Designing an antibody Fv against a lipoyl-binding domain

The target is a lipoyl-binding domain-containing protein from Pseudomonadota, possibly just one domain of it.

Target sequence: MADLVVSSGFWVTRMLPEGTVEKWLVADGADVASDDPLVDLRIENQLVRLKSPDTGRLTIFAQQNSIVEPGTVVARVSHA

Starting Fv: VH: EVQLQQSGPVLVKPGASVKISCKASGYDFTKGSIHWVRQSNGKSLEWIGRIIVNSDYTSYKHNFKDKASLTVDKSSSTAYMELHSLTSEDSAVYYCARFSFGYWGQGTTLTVSS VL: QAVVTQESALTTSPGETVTLTCRSSTGAITEDDVVNWVQEKPDHLFTGLIAGTRVPIPGVPARFSGSLIGDKAALTITGAQTEDEAIYFCALLYNSLWVFGGGTKLTVL

Modelled complex:
Amino acid sequence: MADLVVSSGFWVTRMLPEGTVEKWLVADGADVASDDPLVDLRIENQLVRLKSPDTGRLTIFAQQNSIVEPGTVVARVSHA
Amino acid sequence: EVQLQQSGPVLVKPGASVKISCKASGYDFTKGSIHWVRQSNGKSLEWIGRIIVNSDYTSYKHNFKDKASLTVDKSSSTAYMELHSLTSEDSAVYYCARFSFGYWGQGTTLTVSS
Amino acid sequence: QAVVTQESALTTSPGETVTLTCRSSTGAITEDDVVNWVQEKPDHLFTGLIAGTRVPIPGVPARFSGSLIGDKAALTITGAQTEDEAIYFCALLYNSLWVFGGGTKLTVL
Repeated sequence: MADLVVSSGFWVTRMLPEGTVEKWLVADGADVASDDPLVDLRIENQLVRLKSPDTGRLTIFAQQNSIVEPGTVVARVSHA
Repeated sequence: EVQLQQSGPVLVKPGASVKISCKASGYDFTKGSIHWVRQSNGKSLEWIGRIIVNSDYTSYKHNFKDKASLTVDKSSSTAYMELHSLTSEDSAVYYCARFSFGYWGQGTTLTVSS
Repeated sequence: QAVVTQESALTTSPGETVTLTCRSSTGAITEDDVVNWVQEKPDHLFTGLIAGTRVPIPGVPARFSGSLIGDKAALTITGAQTEDEAIYFCALLYNSLWVFGGGTKLTVL
């Protein structure tokens, strides 16, 4: 089991450290492999793509248009 | 202007339950998360849990899993924490907070006294 | 479970640089971790200072910065001011749950 966590390193300016979930590339409940691209975030006018931390079944916690912040857990990948 | 307005102070007897509210304004409540934190007599802070508003996903620190229940009412932009089976050790000031603990409610004092 | 440790108290003087630290019982704090810093002033006035280890929250004075120093997270106040006298908490994300440190009481004399 591994959580998909928004890294603190994506924010480099003194703007409010928030971003948004722009688009999930894989459906909730799908089987995914390690390093599969899962989600695009919009952070400081840049698109940031997160990849699966493990192989397993995806559970999405933060839906499209959700606000993300450093440390937001956006999803979990669970072993079957 | 982001504001988190909490319900007023509460005095209850041991064994009671209480529901504390946190009304949000100044941002889109449905897109964020609400965290709950308490400060016991002294200076220590304890994170209780969080709710992701648009999914109703909750997570709790292990010692609060049977103590606290987090909910939201999206139509009123209000988050709630219900505390169960209260004892005097639950007497504290309870806070809601959002966005990396950047913005805090004013606190709700809970006194559990026989 | 994780225990997060901070200095109990520090004293500084106006204009001095002071560094507060935040240590995890579970190992070194690295760039893969998330640490937030919060200030408590009298009458339970809480405000966030740093999100995600390094990022100042908008409106926070530029003298506040977050970093990693060795195995610890750090909050540095460059040119401390008398109004910076407060209690400072760090919060570490551990196993997707937040853990607060015990807080550091900063005195500015």

The site spans the target's Asp3 to Glu18 and Phe61 to Val73, mixing nonpolar, polar and charged groups. Binder residues carry H: for the heavy chain or L: for the light chain, and target residues have no prefix. Numbering is sequential along each chain. All structures and effects on binding are computed, so they are presumably sensible guesses rather than measurements.

1. What does L:V55W in CDR-L2 do to the starting design? It is predicted to leave binding about the same. Valine rests against Trp11 and Pro17. Tryptophan trades Pro17 for Val12, Thr13, Arg14 and Leu16 and hydrogen-bonds to the Ser8 backbone, but the wider reach brings no clear benefit. The start remains the running best.

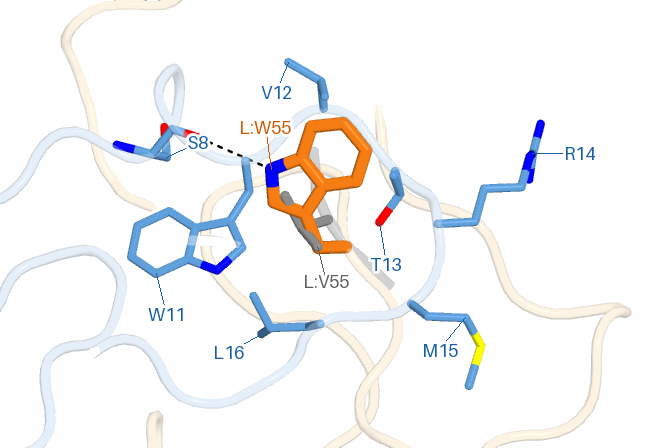
L:V55W near Ser8, Trp11 and Arg14, with the old side chain gray, the new one orange and target residues blue. Each close-up shows one of several predicted models, with close polar atoms joined by dashes; the text follows the consensus of the predictions, so the two can differ.

2. How does H:F99L in CDR-H3 fare? This substitution is predicted to boost binding and is carried forward. Phenylalanine lies against Leu16, Pro17, Glu18 and Glu69, and leucine keeps all but Pro17. A smaller, more flexible hydrophobic side chain may fit this spot more comfortably than a ring.

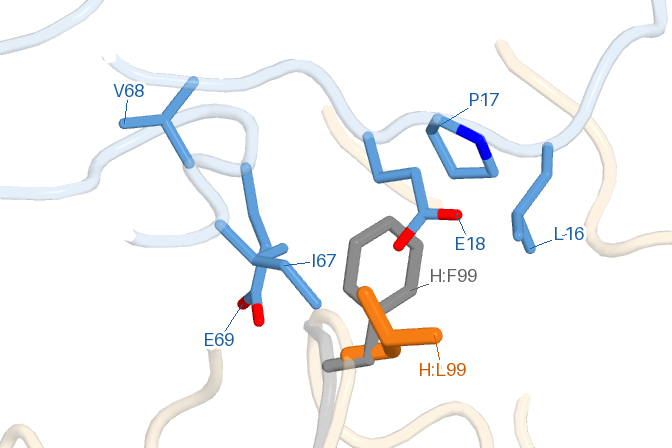
H:F99L beside Leu16, Pro17, Glu18 and Glu69.

3. What follows from H:R50Q + L:G52F, in CDR-H2 and CDR-L2? The pair is predicted to diminish binding and is dropped. H:Arg50 only grazes Val73, and glutamine finds no lasting partner. L:Gly52 brushes Ser8 and Pro70, whereas phenylalanine presses on both, plus Trp11, Arg14 and Pro17. The binder shifts, parting H:Leu99 from Glu69 and L:Val34 from Gly71. The ring may act as a wedge, though the two effects cannot be separated.

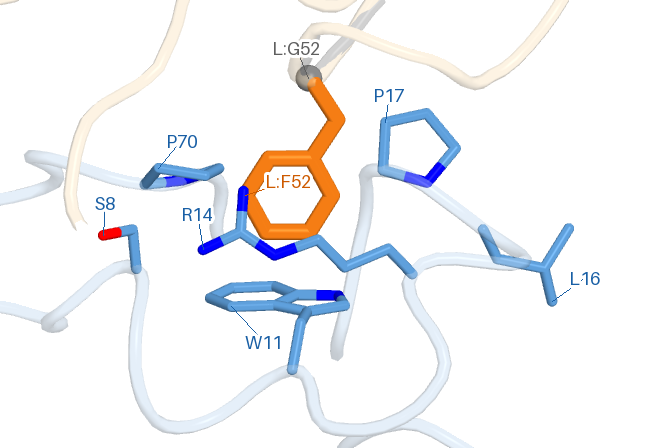
L:G52F among Ser8, Trp11, Pro17 and Pro70, with the old binder laid onto the new pose.

4. Does H:N54S in CDR-H2 change anything? It is predicted to boost binding, and joins H:F99L in the running best. Serine keeps asparagine's hydrogen bond to Ser66 and settles against Gln63, adding hydrogen bonds that involve both backbones. Neighbouring H:Ser55 gains packing with Phe61, suggesting that the shorter side chain lets the loop sit closer.

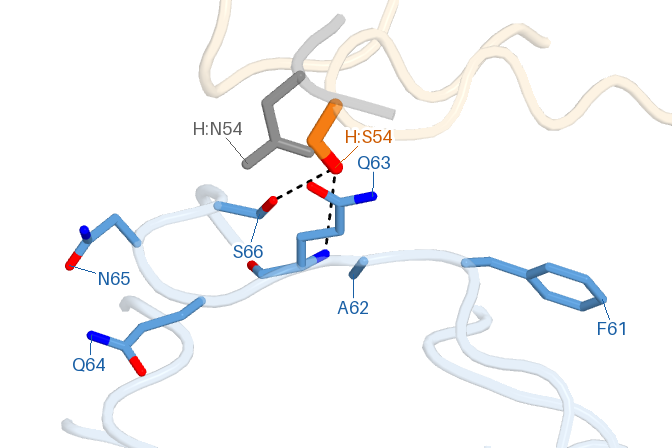
H:N54S with Phe61, Gln63 and Ser66.

5. What about H:G32V in CDR-H1? Predicted binding is essentially unchanged, and glycine stays. Either residue merely skims Ile67, so the added bulk finds little to do. A salt bridge from H:Arg98 to Glu18 and a hydrogen bond from the L:Gly52 backbone to Ser8 appear without evident benefit.

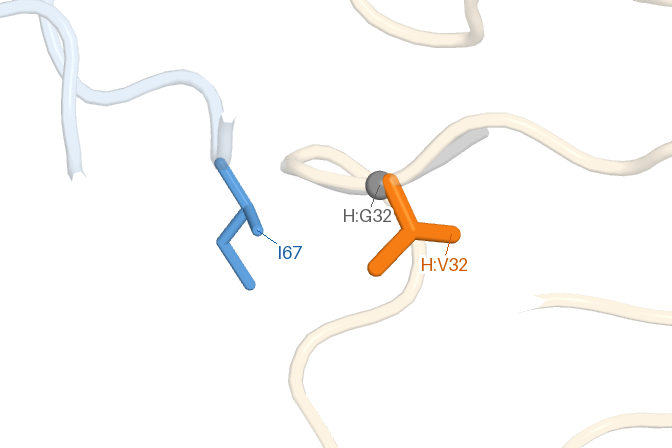
H:G32V next to Ile67.

6. How does H:K31M, also in CDR-H1, compare? It is predicted to diminish binding sharply, so lysine is retained. Methionine preserves the contacts with Asn65 and Ile67, including the backbone hydrogen bond to Ile67, and adds Ser66. These local contacts do not explain the drop. H:Ser54 loses its hold on Gln63, however, so the cost may arise in the adjacent loop.

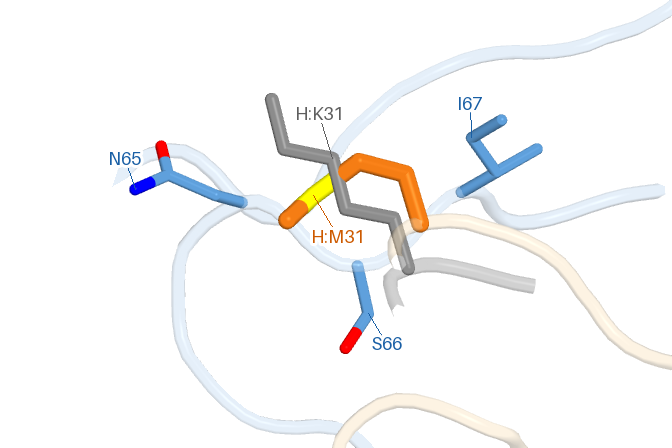
H:K31M alongside Asn65, Ser66 and Ile67.

7. What does L:G52V do on its own? Binding is predicted to diminish greatly, and the running best stands. Where glycine lightly meets Ser8 and Pro70, valine pushes against Pro17 and Pro70. Both H:Leu99's packing with Glu69 and H:Ser100's hydrogen bond to it disappear. A branched side chain here probably props CDR-H3 away from its partner.

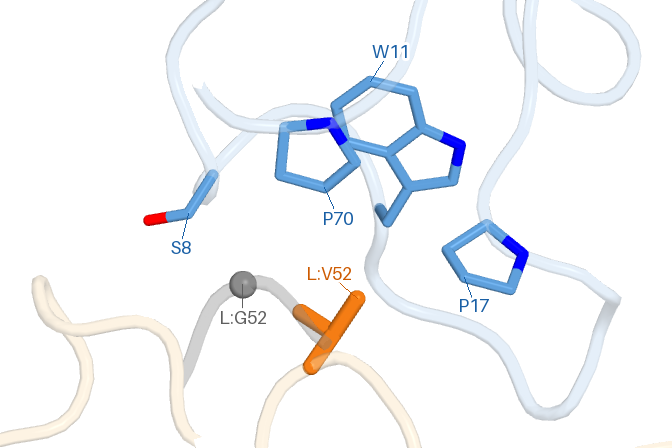
L:G52V near Ser8, Pro17 and Pro70.

8. How does L:G52N + L:S96G, in CDR-L2 and CDR-L3, turn out? This design is predicted to diminish binding severely and is set aside. It cannot be placed reliably on the target, so its contacts are unknown. Asparagine may crowd the space by Ser8 and Pro70, while glycine lacks the hydroxyl that L:Ser96 offers Asp3. Either or both could be responsible.

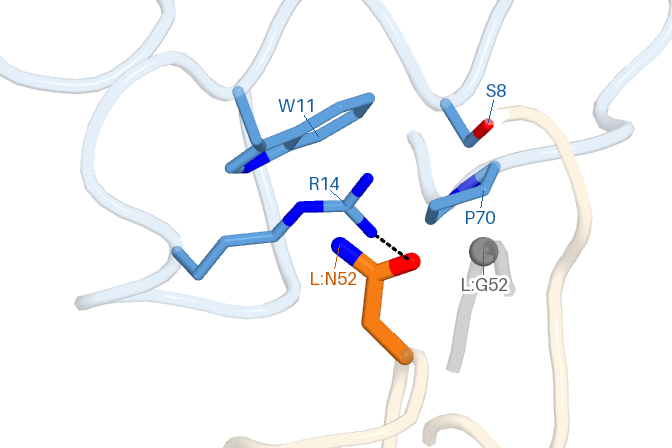
L:G52N with Ser8, Trp11, Arg14 and Pro70.

9. What is the effect of L:P56R in CDR-L2? Binding is predicted to hold roughly level, and proline stays. Its contact with Arg14 gives way to arginine's glancing contacts with Met15 and Pro17. Elsewhere the light chain gains contacts with Ser7, Ser8 and Gly9 while L:Pro58 leaves Leu16, so gains and losses may cancel.

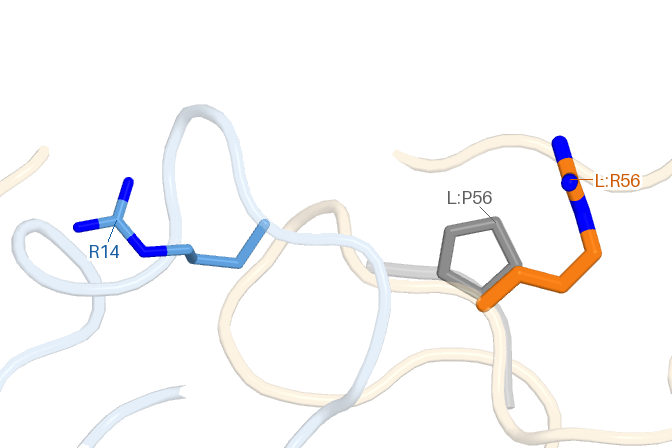
L:P56R beside Arg14.

10. What happens with H:L99D + L:S96A, one in each CDR3? Together they are predicted to diminish binding steeply, and neither is kept. No dependable bound arrangement emerges. H:Leu99 lies against Leu16, Glu18 and Glu69, where aspartate would plausibly be repelled by the two acids. Alanine also removes the hydrogen-bond partner of Asp3, so the blame cannot be assigned to one substitution.

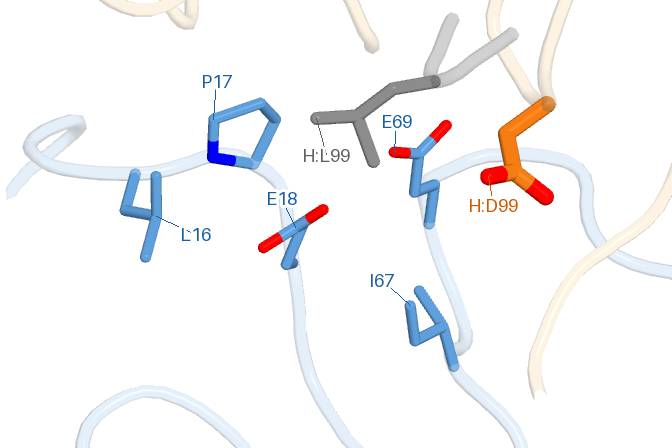
H:L99D among Leu16, Glu18 and Glu69.

11. Where does L:G52S + L:P56G, both in CDR-L2, lead? It is predicted to diminish binding markedly, leaving the running best as it is. Serine reaches Pro17, and the new glycine gives up proline's contact with Arg14. Despite a new hydrogen bond from H:His35 to Glu69, H:Leu99 loses Glu69 and L:Val34 loses Gly71. Crowding at the first position and a looser backbone at the second may both contribute.

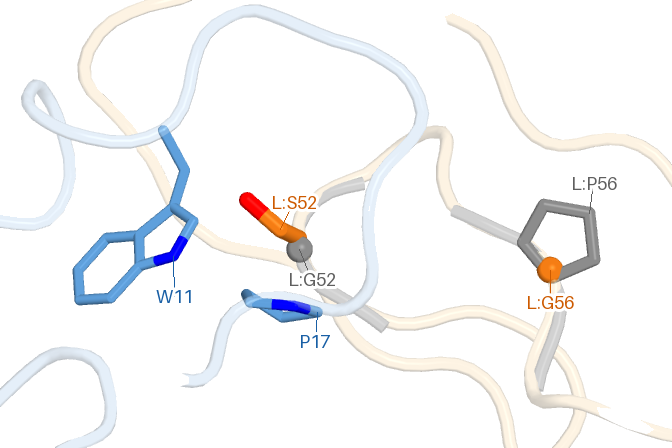
L:G52S + L:P56G near Trp11 and Pro17, with the old binder laid onto the new pose.

12. Does H:Y57F in CDR-H2 make a difference? It is predicted to diminish binding, so tyrosine remains. Both rings lean on Phe61, but only tyrosine hydrogen-bonds to Arg76. The missing hydroxyl is the simplest explanation, although H:Ser54 also loses a backbone hydrogen bond to Gln63.

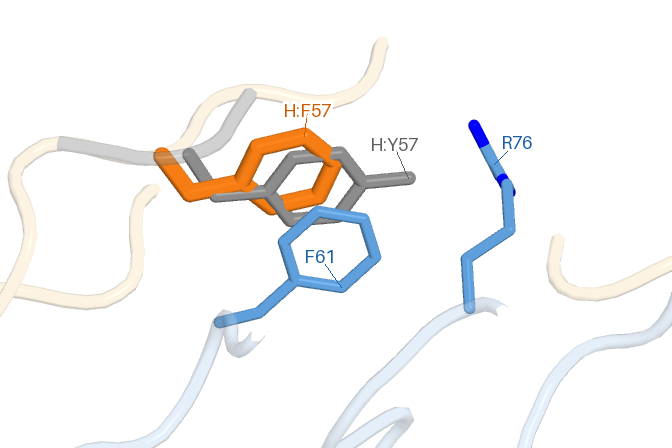
H:Y57F with Phe61 and Arg76.

13. What comes of H:S55F in the same loop? The substitution is predicted to diminish binding drastically and is discarded. Serine nestles against Phe61 and hydrogen-bonds to its backbone, whereas the phenylalanine design has no trustworthy placement. The ring cannot supply that bond and is probably too large for so close an approach.

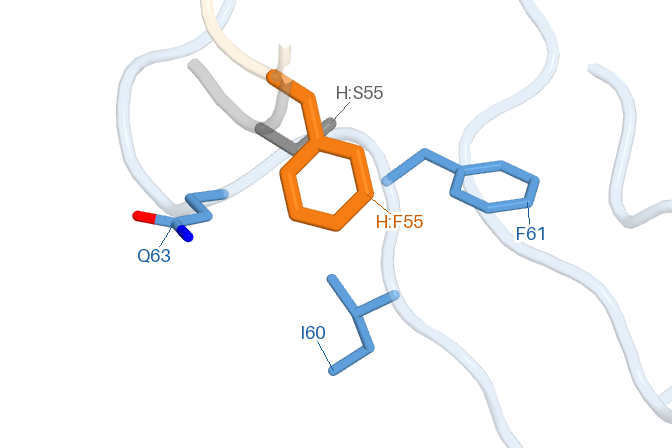
H:S55F near Ile60, Phe61 and Gln63.

14. How does L:T53I in CDR-L2 fare? It is predicted to boost binding and enters the running best. Threonine and isoleucine both just graze Ser8, so direct contacts leave the gain unexplained. H:Ser54 loses a backbone hydrogen bond to Gln63, and H:Arg98 forms a salt bridge with Glu18, but that bridge also appears in designs 1 and 5 without a gain.

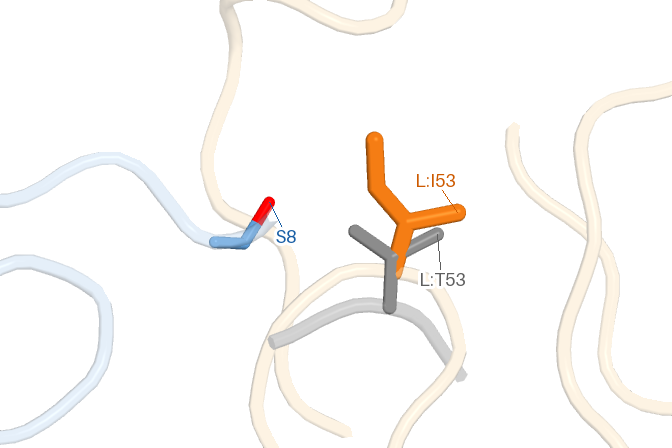
L:T53I next to Ser8.

15. What does H:S33R + H:I52Y, in CDR-H1 and CDR-H2, do? The pair is predicted to boost binding and is kept. H:Ser33 has no consistent partner, while arginine forms a salt bridge with Glu69 and hydrogen-bonds to Thr72 and the Ile67 backbone. Tyrosine retains isoleucine's contact with Phe61, adds Ala62 and Val73, and hydrogen-bonds to the Val73 backbone. The longer reach apparently outweighs some contacts lost at Asn65 and Gln63, though neither substitution can be credited alone.

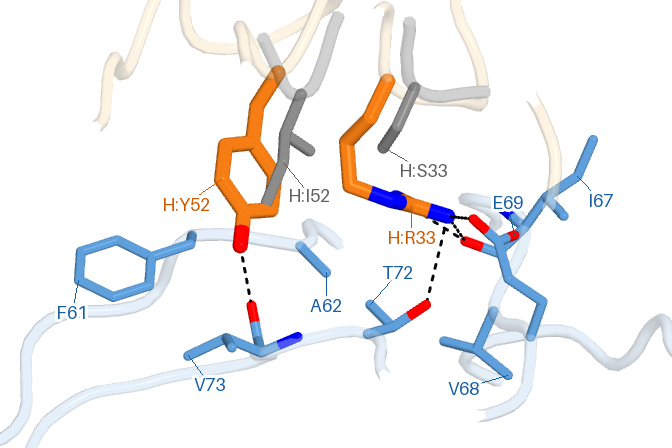
H:S33R + H:I52Y with Phe61, Ile67, Glu69, Thr72 and Val73.

The best design overall carries H:S33R + H:I52Y + H:N54S + H:F99L + L:T53I. It is predicted to bind far better than the start, with a confidently modelled interface.

Final Fv: VH: EVQLQQSGPVLVKPGASVKISCKASGYDFTKGRIHWVRQSNGKSLEWIGRIYVSSDYTSYKHNFKDKASLTVDKSSSTAYMELHSLTSEDSAVYYCARLSFGYWGQGTTLTVSS VL: QAVVTQESALTTSPGETVTLTCRSSTGAITEDDVVNWVQEKPDHLFTGLIAGIRVPIPGVPARFSGSLIGDKAALTITGAQTEDEAIYFCALLYNSLWVFGGGTKLTVL

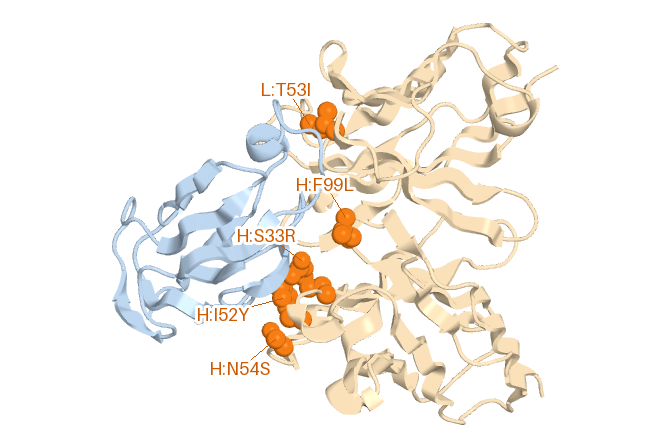
The whole final complex, with the target pale blue, the binder pale orange and side chains that differ from the start as orange spheres.

Against this target, the predictions favor a CDR-H2 that fits closely around Phe61 and Gln63, with small hydroxyl side chains at H:Ser54 and H:Ser55 and a hydroxyl-bearing ring at H:Tyr57. They favor H:Arg33 and H:Tyr52 as a pair, offering a positive charge to Glu69 and an aromatic surface to Phe61 and Val73. Leucine is preferred to phenylalanine at H:Leu99, beside Glu18 and Glu69, and lysine to methionine at H:Lys31, beside Ile67.

On the light chain, they favor L:Ile53 near Ser8 and no side chain at L:Gly52, where every design with a replacement fares worse, though only valine is tested alone. Keeping L:Ser96 for Asp3 and keeping acid out of the H:Leu99 position both look prudent, on the evidence of paired substitutions. Above all, the predictions argue against bulk at L:Gly52 and H:Ser55, and against assuming that more contacts mean a better design.